Engineer: The target is an NADP oxidoreductase from Streptosporangiales, possibly a single domain of it: MKAFNTVFGHMLAQGNPLDVLIAGDDAEAKATVSAFIKSLGLRPMDTGPLGMARWLEGTGLMMIGLGRYGAGSFNFTLGVSTSA

The starting minibinder is: QSQSEAREAIANAIYSKKGKEEGLLKLAIYYRDLFEPSATVVLEDETDDPDDPQYKVTVTFSDGAVAIFRTLKGYGVKLTFINKNGKVAVFVFN

Co-folded model of the target and the binder:
Amino acid sequence: MKAFNTVFGHMLAQGNPLDVLIAGDDAEAKATVSAFIKSLGLRPMDTGPLGMARWLEGTGLMMIGLGRYGAGSFNFTLGVSTSA
Amino acid sequence: QSQSEAREAIANAIYSKKGKEEGLLKLAIYYRDLFEPSATVVLEDETDDPDDPQYKVTVTFSDGAVAIFRTLKGYGVKLTFINKNGKVAVFVFN
Repeated sequence: MKAFNTVFGHMLAQGNPLDVLIAGDDAEAKATVSAFIKSLGLRPMDTGPLGMARWLEGTGLMMIGLGRYGAGSFNFTLGVSTSA
Repeated sequence: QSQSEAREAIANAIYSKKGKEEGLLKLAIYYRDLFEPSATVVLEDETDDPDDPQYKVTVTFSDGAVAIFRTLKGYGVKLTFINKNGKVAVFVFN
């Protein structure tokens, strides 16, 4: 199982709840990683099988692009918003 | 308190040259305490370049499962899970 943390480290230090995207084929490993992430006050968001890991890495690169361009700073997090 | 300390420890292990050893150790201890407080924790210095110190912390659980926390060159932390059946999973903080 591979997971890529799409959260900048300085945002982790601020104590706010954040989404963390994960991927993997091993249900036991994903459950362990999810419990660890939840214990930190964060929300694990499972994106599915391990084949998604390259897209999580690409999401991290997109966040660097957002920091430079659309957001204009690296003081942001990437999260999932769902409709009720 | 232990949650906020653990999040600070991750940030220090990722970024802080001065705090990377302590941060990695605190993170590994937090992980140990979450799953099995009596598990063994061993810190090793893996520094090759004195300008970029590197550390490894190994947590060994009673069933033989292992979690290995390593600093990455430059920045980041790598967590390697090896379960009791030898299946390996990797997670990277950056």

Where do they meet?

Analyst: Binder helices 1 and 2 rest against the target helix carrying Phe36, Ser39 and Leu40. Binder strand 5 makes backbone hydrogen bonds with target Met1, Ala3 and Asn5. All structures and changes in binding here are computed, not measured.

Engineer: How would you classify the effect of binder Tyr15→Asp on binding?

Analyst: Unchanged, by prediction. Tyr15, in helix 1, packs against target Gly9 and hydrogen-bonds to its backbone, while aspartate finds no steady partner. New contacts elsewhere, including binder Phe91 with target Phe4 and Phe36, may offset the loss. The starting design stays.

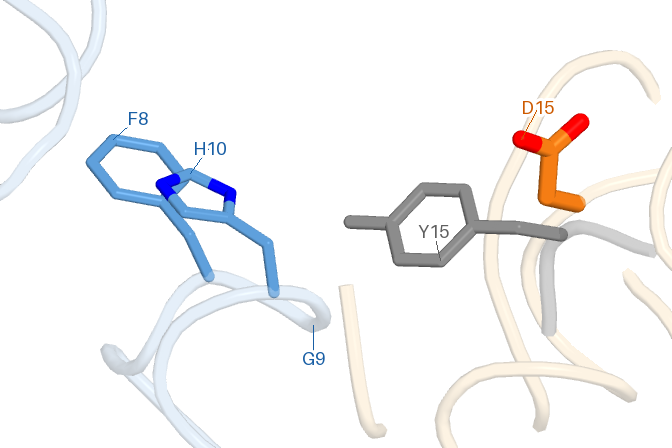
Tyr15→Asp near target Phe8, Gly9 and His10, with the old side chain gray, the new one orange and target residues blue. Dashes in these pictures mark polar contacts in a single prediction; a bond that most other predictions lack is treated as absent in the text.

Engineer: Is Ala89→Met expected to increase affinity?

Analyst: No, no real change is expected. This strand 5 side chain trades target Met1 for Ala29, and neighboring binder Val90 loses its backbone hydrogen bonds to target Met1 and Ala3. Flexible methionine seems to find room, but at a cost to backbone pairing.

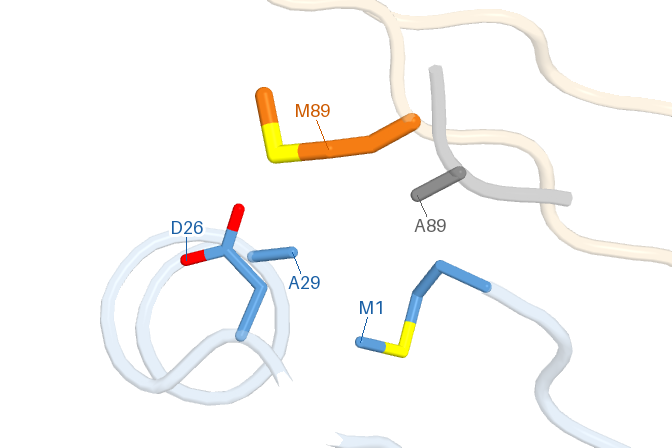
Ala89→Met with target Met1, Asp26 and Ala29.

Engineer: Does Phe35→Ser make the binder stick better?

Analyst: No, predicted binding stays roughly where it was. The ring in helix 2 lies against target Thr32, a contact that small, polar serine gives up. Binder Phe81 meanwhile picks up target Phe36, which may compensate.

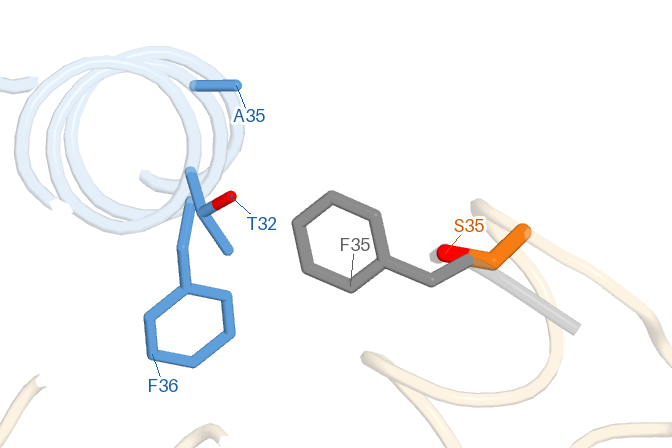
Phe35→Ser with target Thr32, Ala35 and Phe36.

Engineer: With Lys87→Glu, is binding increased, decreased or unchanged?

Analyst: Greatly decreased, in the prediction. Lys87, in strand 5, only grazes target Asp26. Glutamate would put a negative charge near that carboxylate, so repulsion is plausible, but this candidate has no reliably placed complex from which to read new contacts.

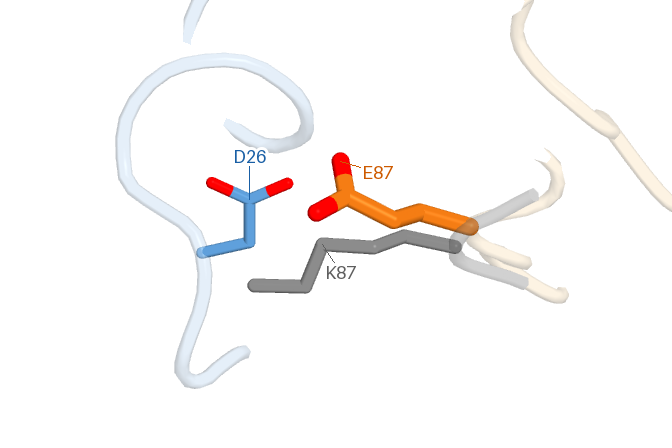
Lys87→Glu with target Asp26.

Engineer: Should we expect higher affinity from Tyr75→Phe?

Analyst: Yes, an increase is expected. The substitution removes a hydroxyl from a binder loop. Neither ring touches the target steadily, so the contacts don't explain the gain. This candidate becomes the best design so far, and Phe75 is carried forward.

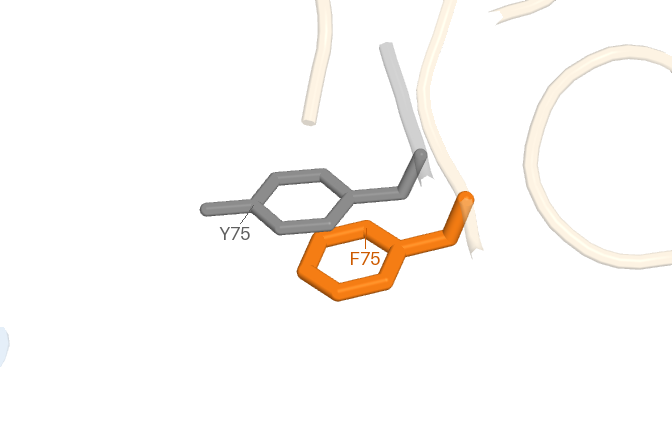
Tyr75→Phe, with no target residue close enough to be drawn.

Engineer: On that design, does Phe93→Val improve binding?

Analyst: No, it makes predicted binding worse. Phe93, in strand 5, now rests on target Asn5 and Leu12, whereas valine only brushes target Gly9 and Leu12. It is still hydrophobic, but probably too short to fill the ring's space.

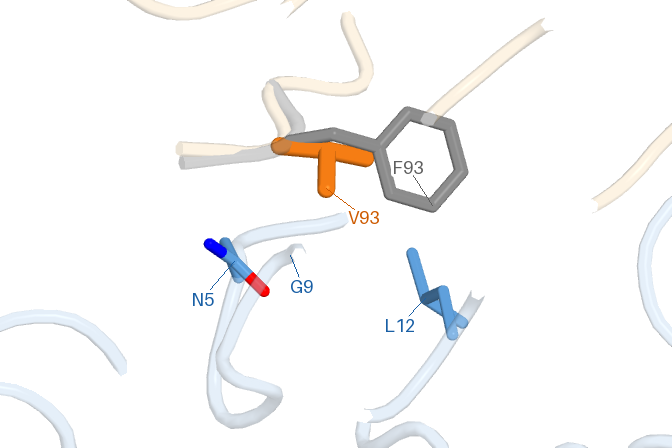
Phe93→Val with target Asn5, Gly9 and Leu12.

Engineer: How would you classify Phe93→Ala?

Analyst: Predicted binding is decreased. Alanine contacts target Phe4 in place of Asn5 and Leu12, and binder Val90 loses a backbone hydrogen bond to target Ala3. Together, the two smaller residues suggest that position 93 needs bulk.

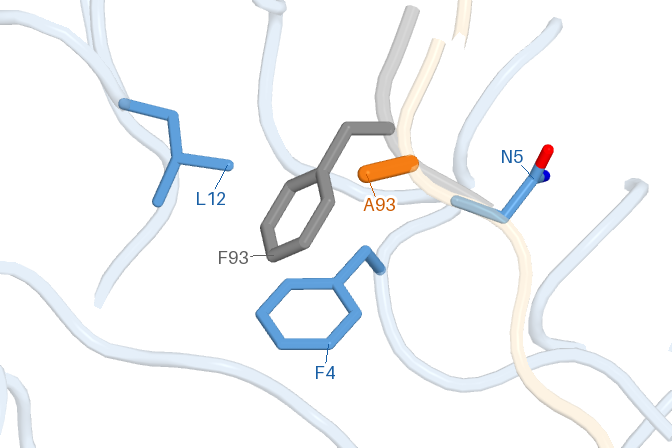
Phe93→Ala with target Phe4, Asn5 and Leu12.

Engineer: Is Val92→Ser expected to raise affinity?

Analyst: No, a decrease is expected. Valine lightly touches target Ala3 and Asn5, serine only Asn5, and binder Phe81 loses target Val33. Valine's branched side chain favors an extended backbone, so serine may hold strand 5 in shape less well.

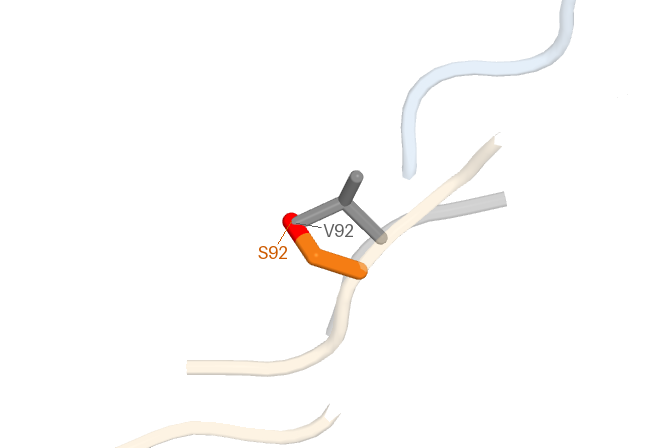
Val92→Ser, with no target residue close enough to be drawn.

Engineer: Does the binder hold on better with Asn94→Leu?

Analyst: No, modelled binding gets worse. Asn94, at the binder's C-terminus, shares a backbone hydrogen bond with target Gly9. Leucine merely skims target Asn5, Phe8 and Gly9. Since leucine has the same backbone groups, its side chain presumably breaks the bond indirectly, by changing how the chain end sits.

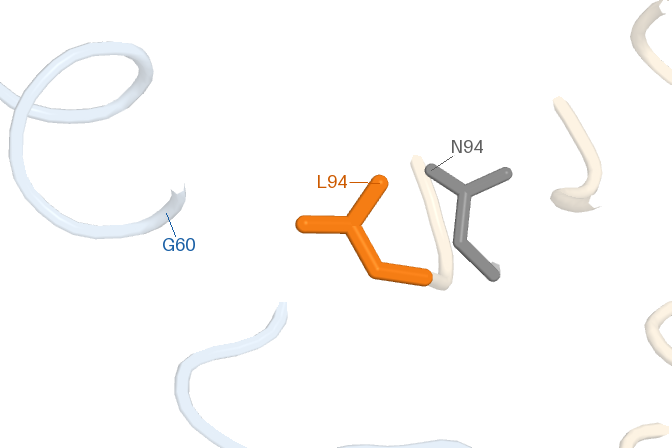
Asn94→Leu with target Gly60.

Engineer: Which way does Ile14→His move binding?

Analyst: It is essentially unchanged in the prediction. Isoleucine in helix 1 grazes target Gly9, and histidine grazes both Asn5 and Gly9. The pose shifts: binder Lys78 gains a salt bridge to target Glu57, while binder Ile10 leaves target Leu40. Gains and losses appear to cancel, and Ile14 stays.

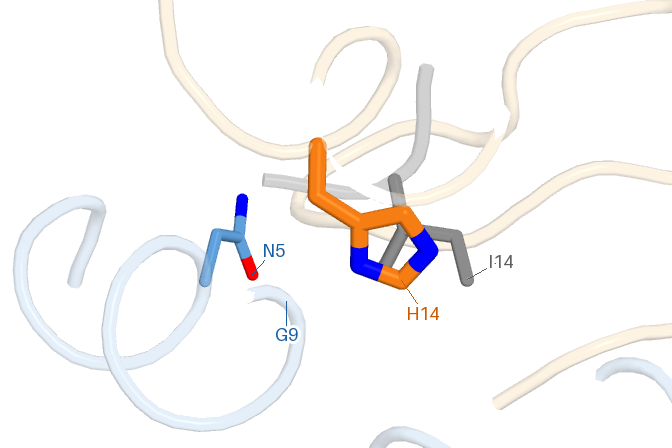
Ile14→His with target Asn5 and Gly9, the old binder laid onto the new pose.

Engineer: Is an increase in affinity expected from Phe91→His?

Analyst: No, a decrease is expected. Phe91, in strand 5, packs against target Ala3 and Ile37, while histidine makes only glancing contact with target Asn5 and Val20. A polar ring probably suits these largely hydrophobic surroundings poorly.

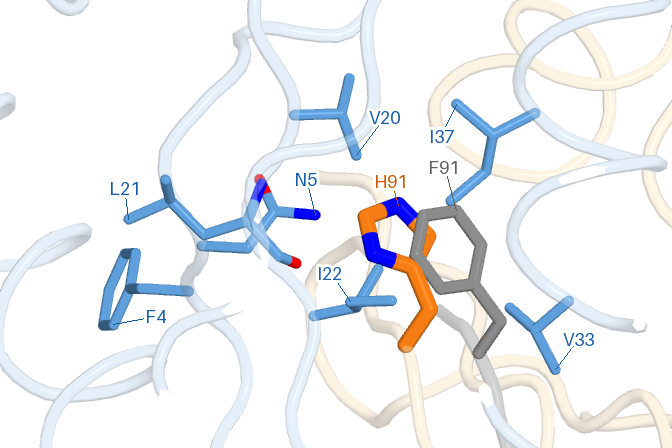
Phe91→His with target residues including Asn5, Val20 and Ile37.

Engineer: Does Leu34→Ile tighten binding?

Analyst: No, it is predicted to weaken it. Both isomers sit in helix 2 against target Phe36 and Ser39, and binder Val92 even gains a backbone hydrogen bond to target Ala3, so the contacts offer no explanation. Isoleucine branches closer to the backbone, which may fit the helix less comfortably.

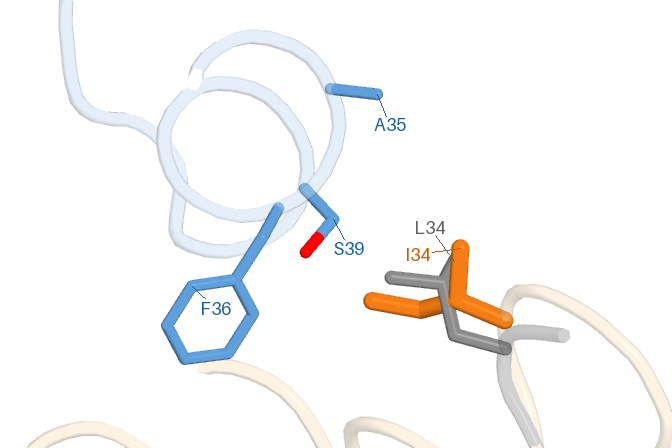
Leu34→Ile with target Ala35, Phe36 and Ser39.

Engineer: For Phe81→Tyr, is binding increased, decreased or unchanged?

Analyst: Increased, by prediction. Phenylalanine in strand 4 contacts target Val33 and Phe36, whereas tyrosine lies along Ala29, Thr32 and Val33 of the same helix. The hydroxyl may favor this more polar stretch while the ring preserves packing. The pose shifts too, bringing binder Phe35 onto target Phe36 and binder Tyr15 onto target Asn5 and Phe8. The best design so far now carries Phe75 and Tyr81.

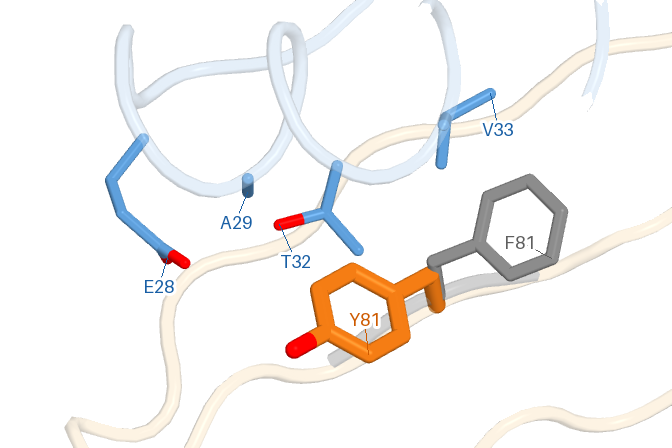
Phe81→Tyr with target Glu28, Ala29, Thr32 and Val33, the old binder laid onto the new pose.

Engineer: Is Gln3→Arg expected to add affinity to that design?

Analyst: No, little change is expected. Either residue in helix 1 hydrogen-bonds to the backbone of target Ser39 and leans on target Leu40. Arginine also reaches target Gly41, but binder Ile10 loses target Leu40. Both long hydrogen-bond donors seem to do the same job, and Gln3 stays.

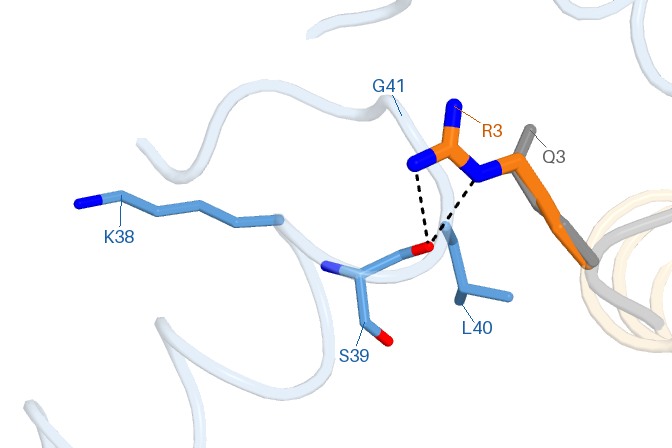
Gln3→Arg with target Lys38, Ser39, Leu40 and Gly41.

Engineer: Does Ala89→Val make the binder stick better?

Analyst: No, predicted binding is far worse. In this pose, both residues sit against target Ala29, Lys30 and Val33. With valine, binder Val88 loses its backbone hydrogen bond to target Asp25, and binder Val90 and Asn94 lose target Ala23 and Gly60, respectively. The two extra methyl groups may wedge strand 5 away. Methionine is tolerated in the starting design, but it is more flexible and has different neighbors there.

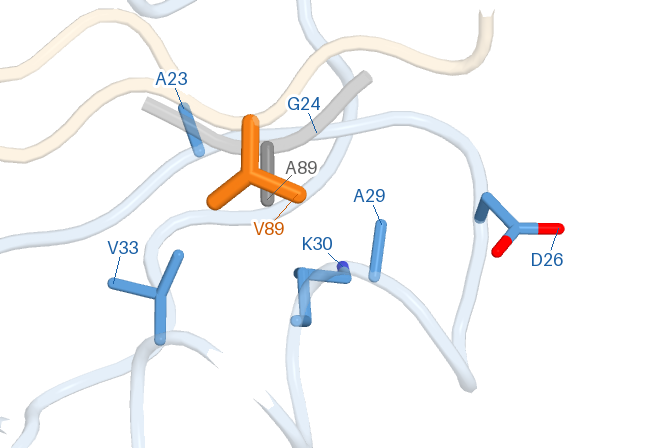
Ala89→Val with target residues including Ala23, Ala29, Lys30 and Val33.

Engineer: How would you classify Phe91→Ala?

Analyst: Predicted binding is greatly increased. The ring presses on target Val20, Ile22, Val33, Phe36 and Ile37, while alanine touches that patch only lightly. However, binder Val92 gains a backbone hydrogen bond with target Leu21, binder Phe93 reaches target Ile37, and binder Phe75 meets target Met63. Some contacts go, including the bond from binder Val88 to target Asp25.

Removing the ring probably lets strand 5 settle against the target's strand. Histidine, in the earlier pose, keeps much of the bulk and adds polarity, so it would offer no such relief. Ala91 joins the best design so far.

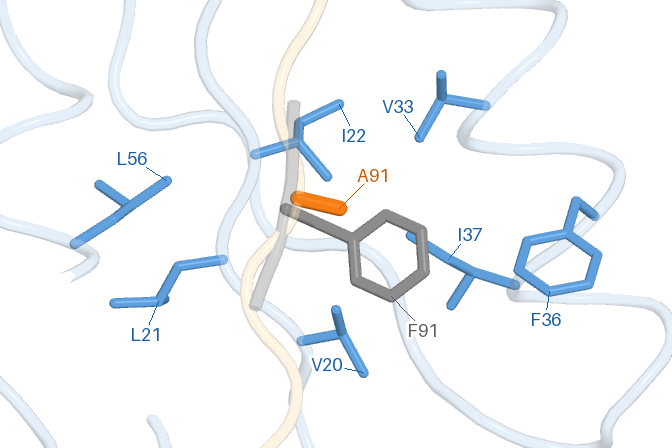
Phe91→Ala with target residues including Val20, Leu21, Ile22, Val33 and Ile37.

Engineer: From there, should Tyr15→Val increase affinity?

Analyst: No, it is expected to stay about the same. Tyrosine now contacts target Met1 and Phe4, and valine contacts target Asn5 instead. As with aspartate, the side chain here seems to matter little, and Tyr15 stays.

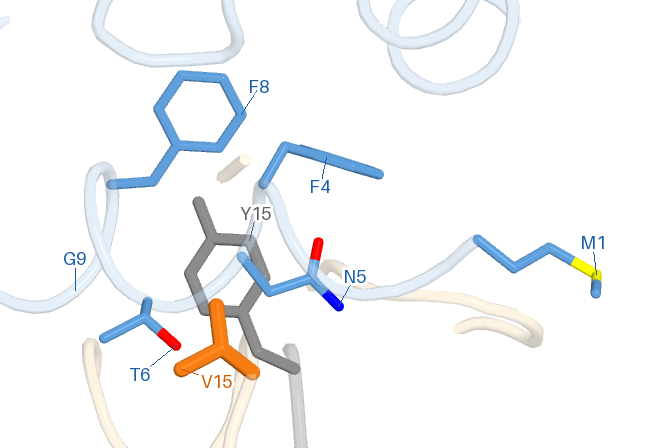
Tyr15→Val with target residues including Met1, Phe4 and Asn5.

Engineer: Does Tyr81→Met improve binding?

Analyst: No, it makes computed binding worse. Methionine keeps tyrosine's partners, target Ala29, Thr32 and Val33, but the pose shifts. Binder Phe35 loses target Phe36, and binder Arg7 swaps its hydrogen bond to the backbone of target Leu40 for bonds to Leu12 and Gln14. The rigid ring may position the binder better than a flexible chain does.

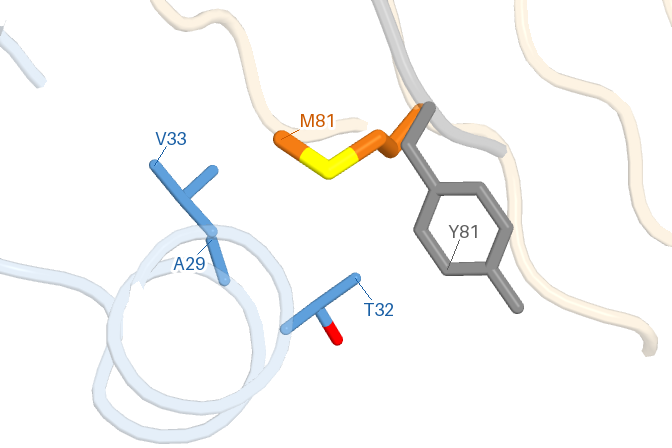
Tyr81→Met with target Ala29, Thr32 and Val33, the old binder laid onto the new pose.

Engineer: Which design is best overall?

Analyst: The one combining Tyr75→Phe, Phe81→Tyr and Phe91→Ala. It is predicted to bind far better than the start, with a confidently modelled interface. Its sequence is: QSQSEAREAIANAIYSKKGKEEGLLKLAIYYRDLFEPSATVVLEDETDDPDDPQYKVTVTFSDGAVAIFRTLKGFGVKLTYINKNGKVAVAVFN

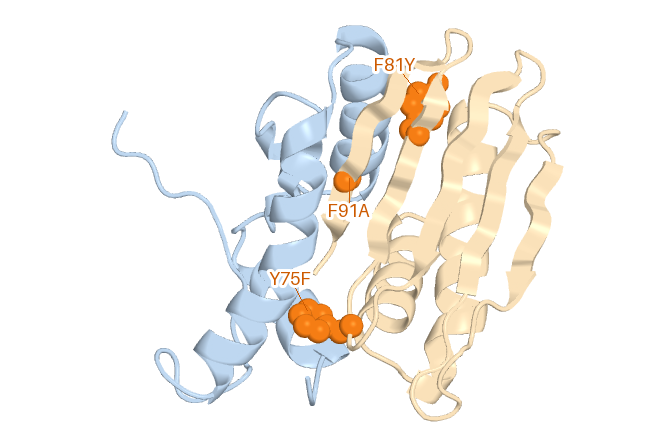
The final complex, with the target pale blue, the binder pale orange, and binder Phe75, Tyr81 and Ala91 as orange spheres.

Engineer: What does this target want from a binder?

Analyst: The predictions favor a binder strand that lies close along the target's own, with binder Val90 and Val92 making backbone hydrogen bonds to target Ala23 and Leu21. In that arrangement they favor alanine at binder positions 89 and 91. Phenylalanine at 93, valine at 92 and asparagine at 94 also beat their replacements, though those comparisons come from an earlier pose.

Hydrophobic binder residues, including Leu27, Tyr30, Tyr31 and Leu34, surround target Phe36, and binder Tyr81 lies along the same helix. Binder Phe75 covers target Gly60, Met63 and Ile64, and binder Lys78 and Lys87 face the acidic target residues Glu57 and Asp26. Binder positions 3, 14, 15 and 35 tolerate the substitutions tried.

The predictions argue against a negative charge at binder position 87, valine at 89, a bulky ring at 91, a small residue at 93, isoleucine at 34 and methionine at 81. They favor bulk where it appears to fill a space, and a small side chain where bulk would keep the two backbones apart.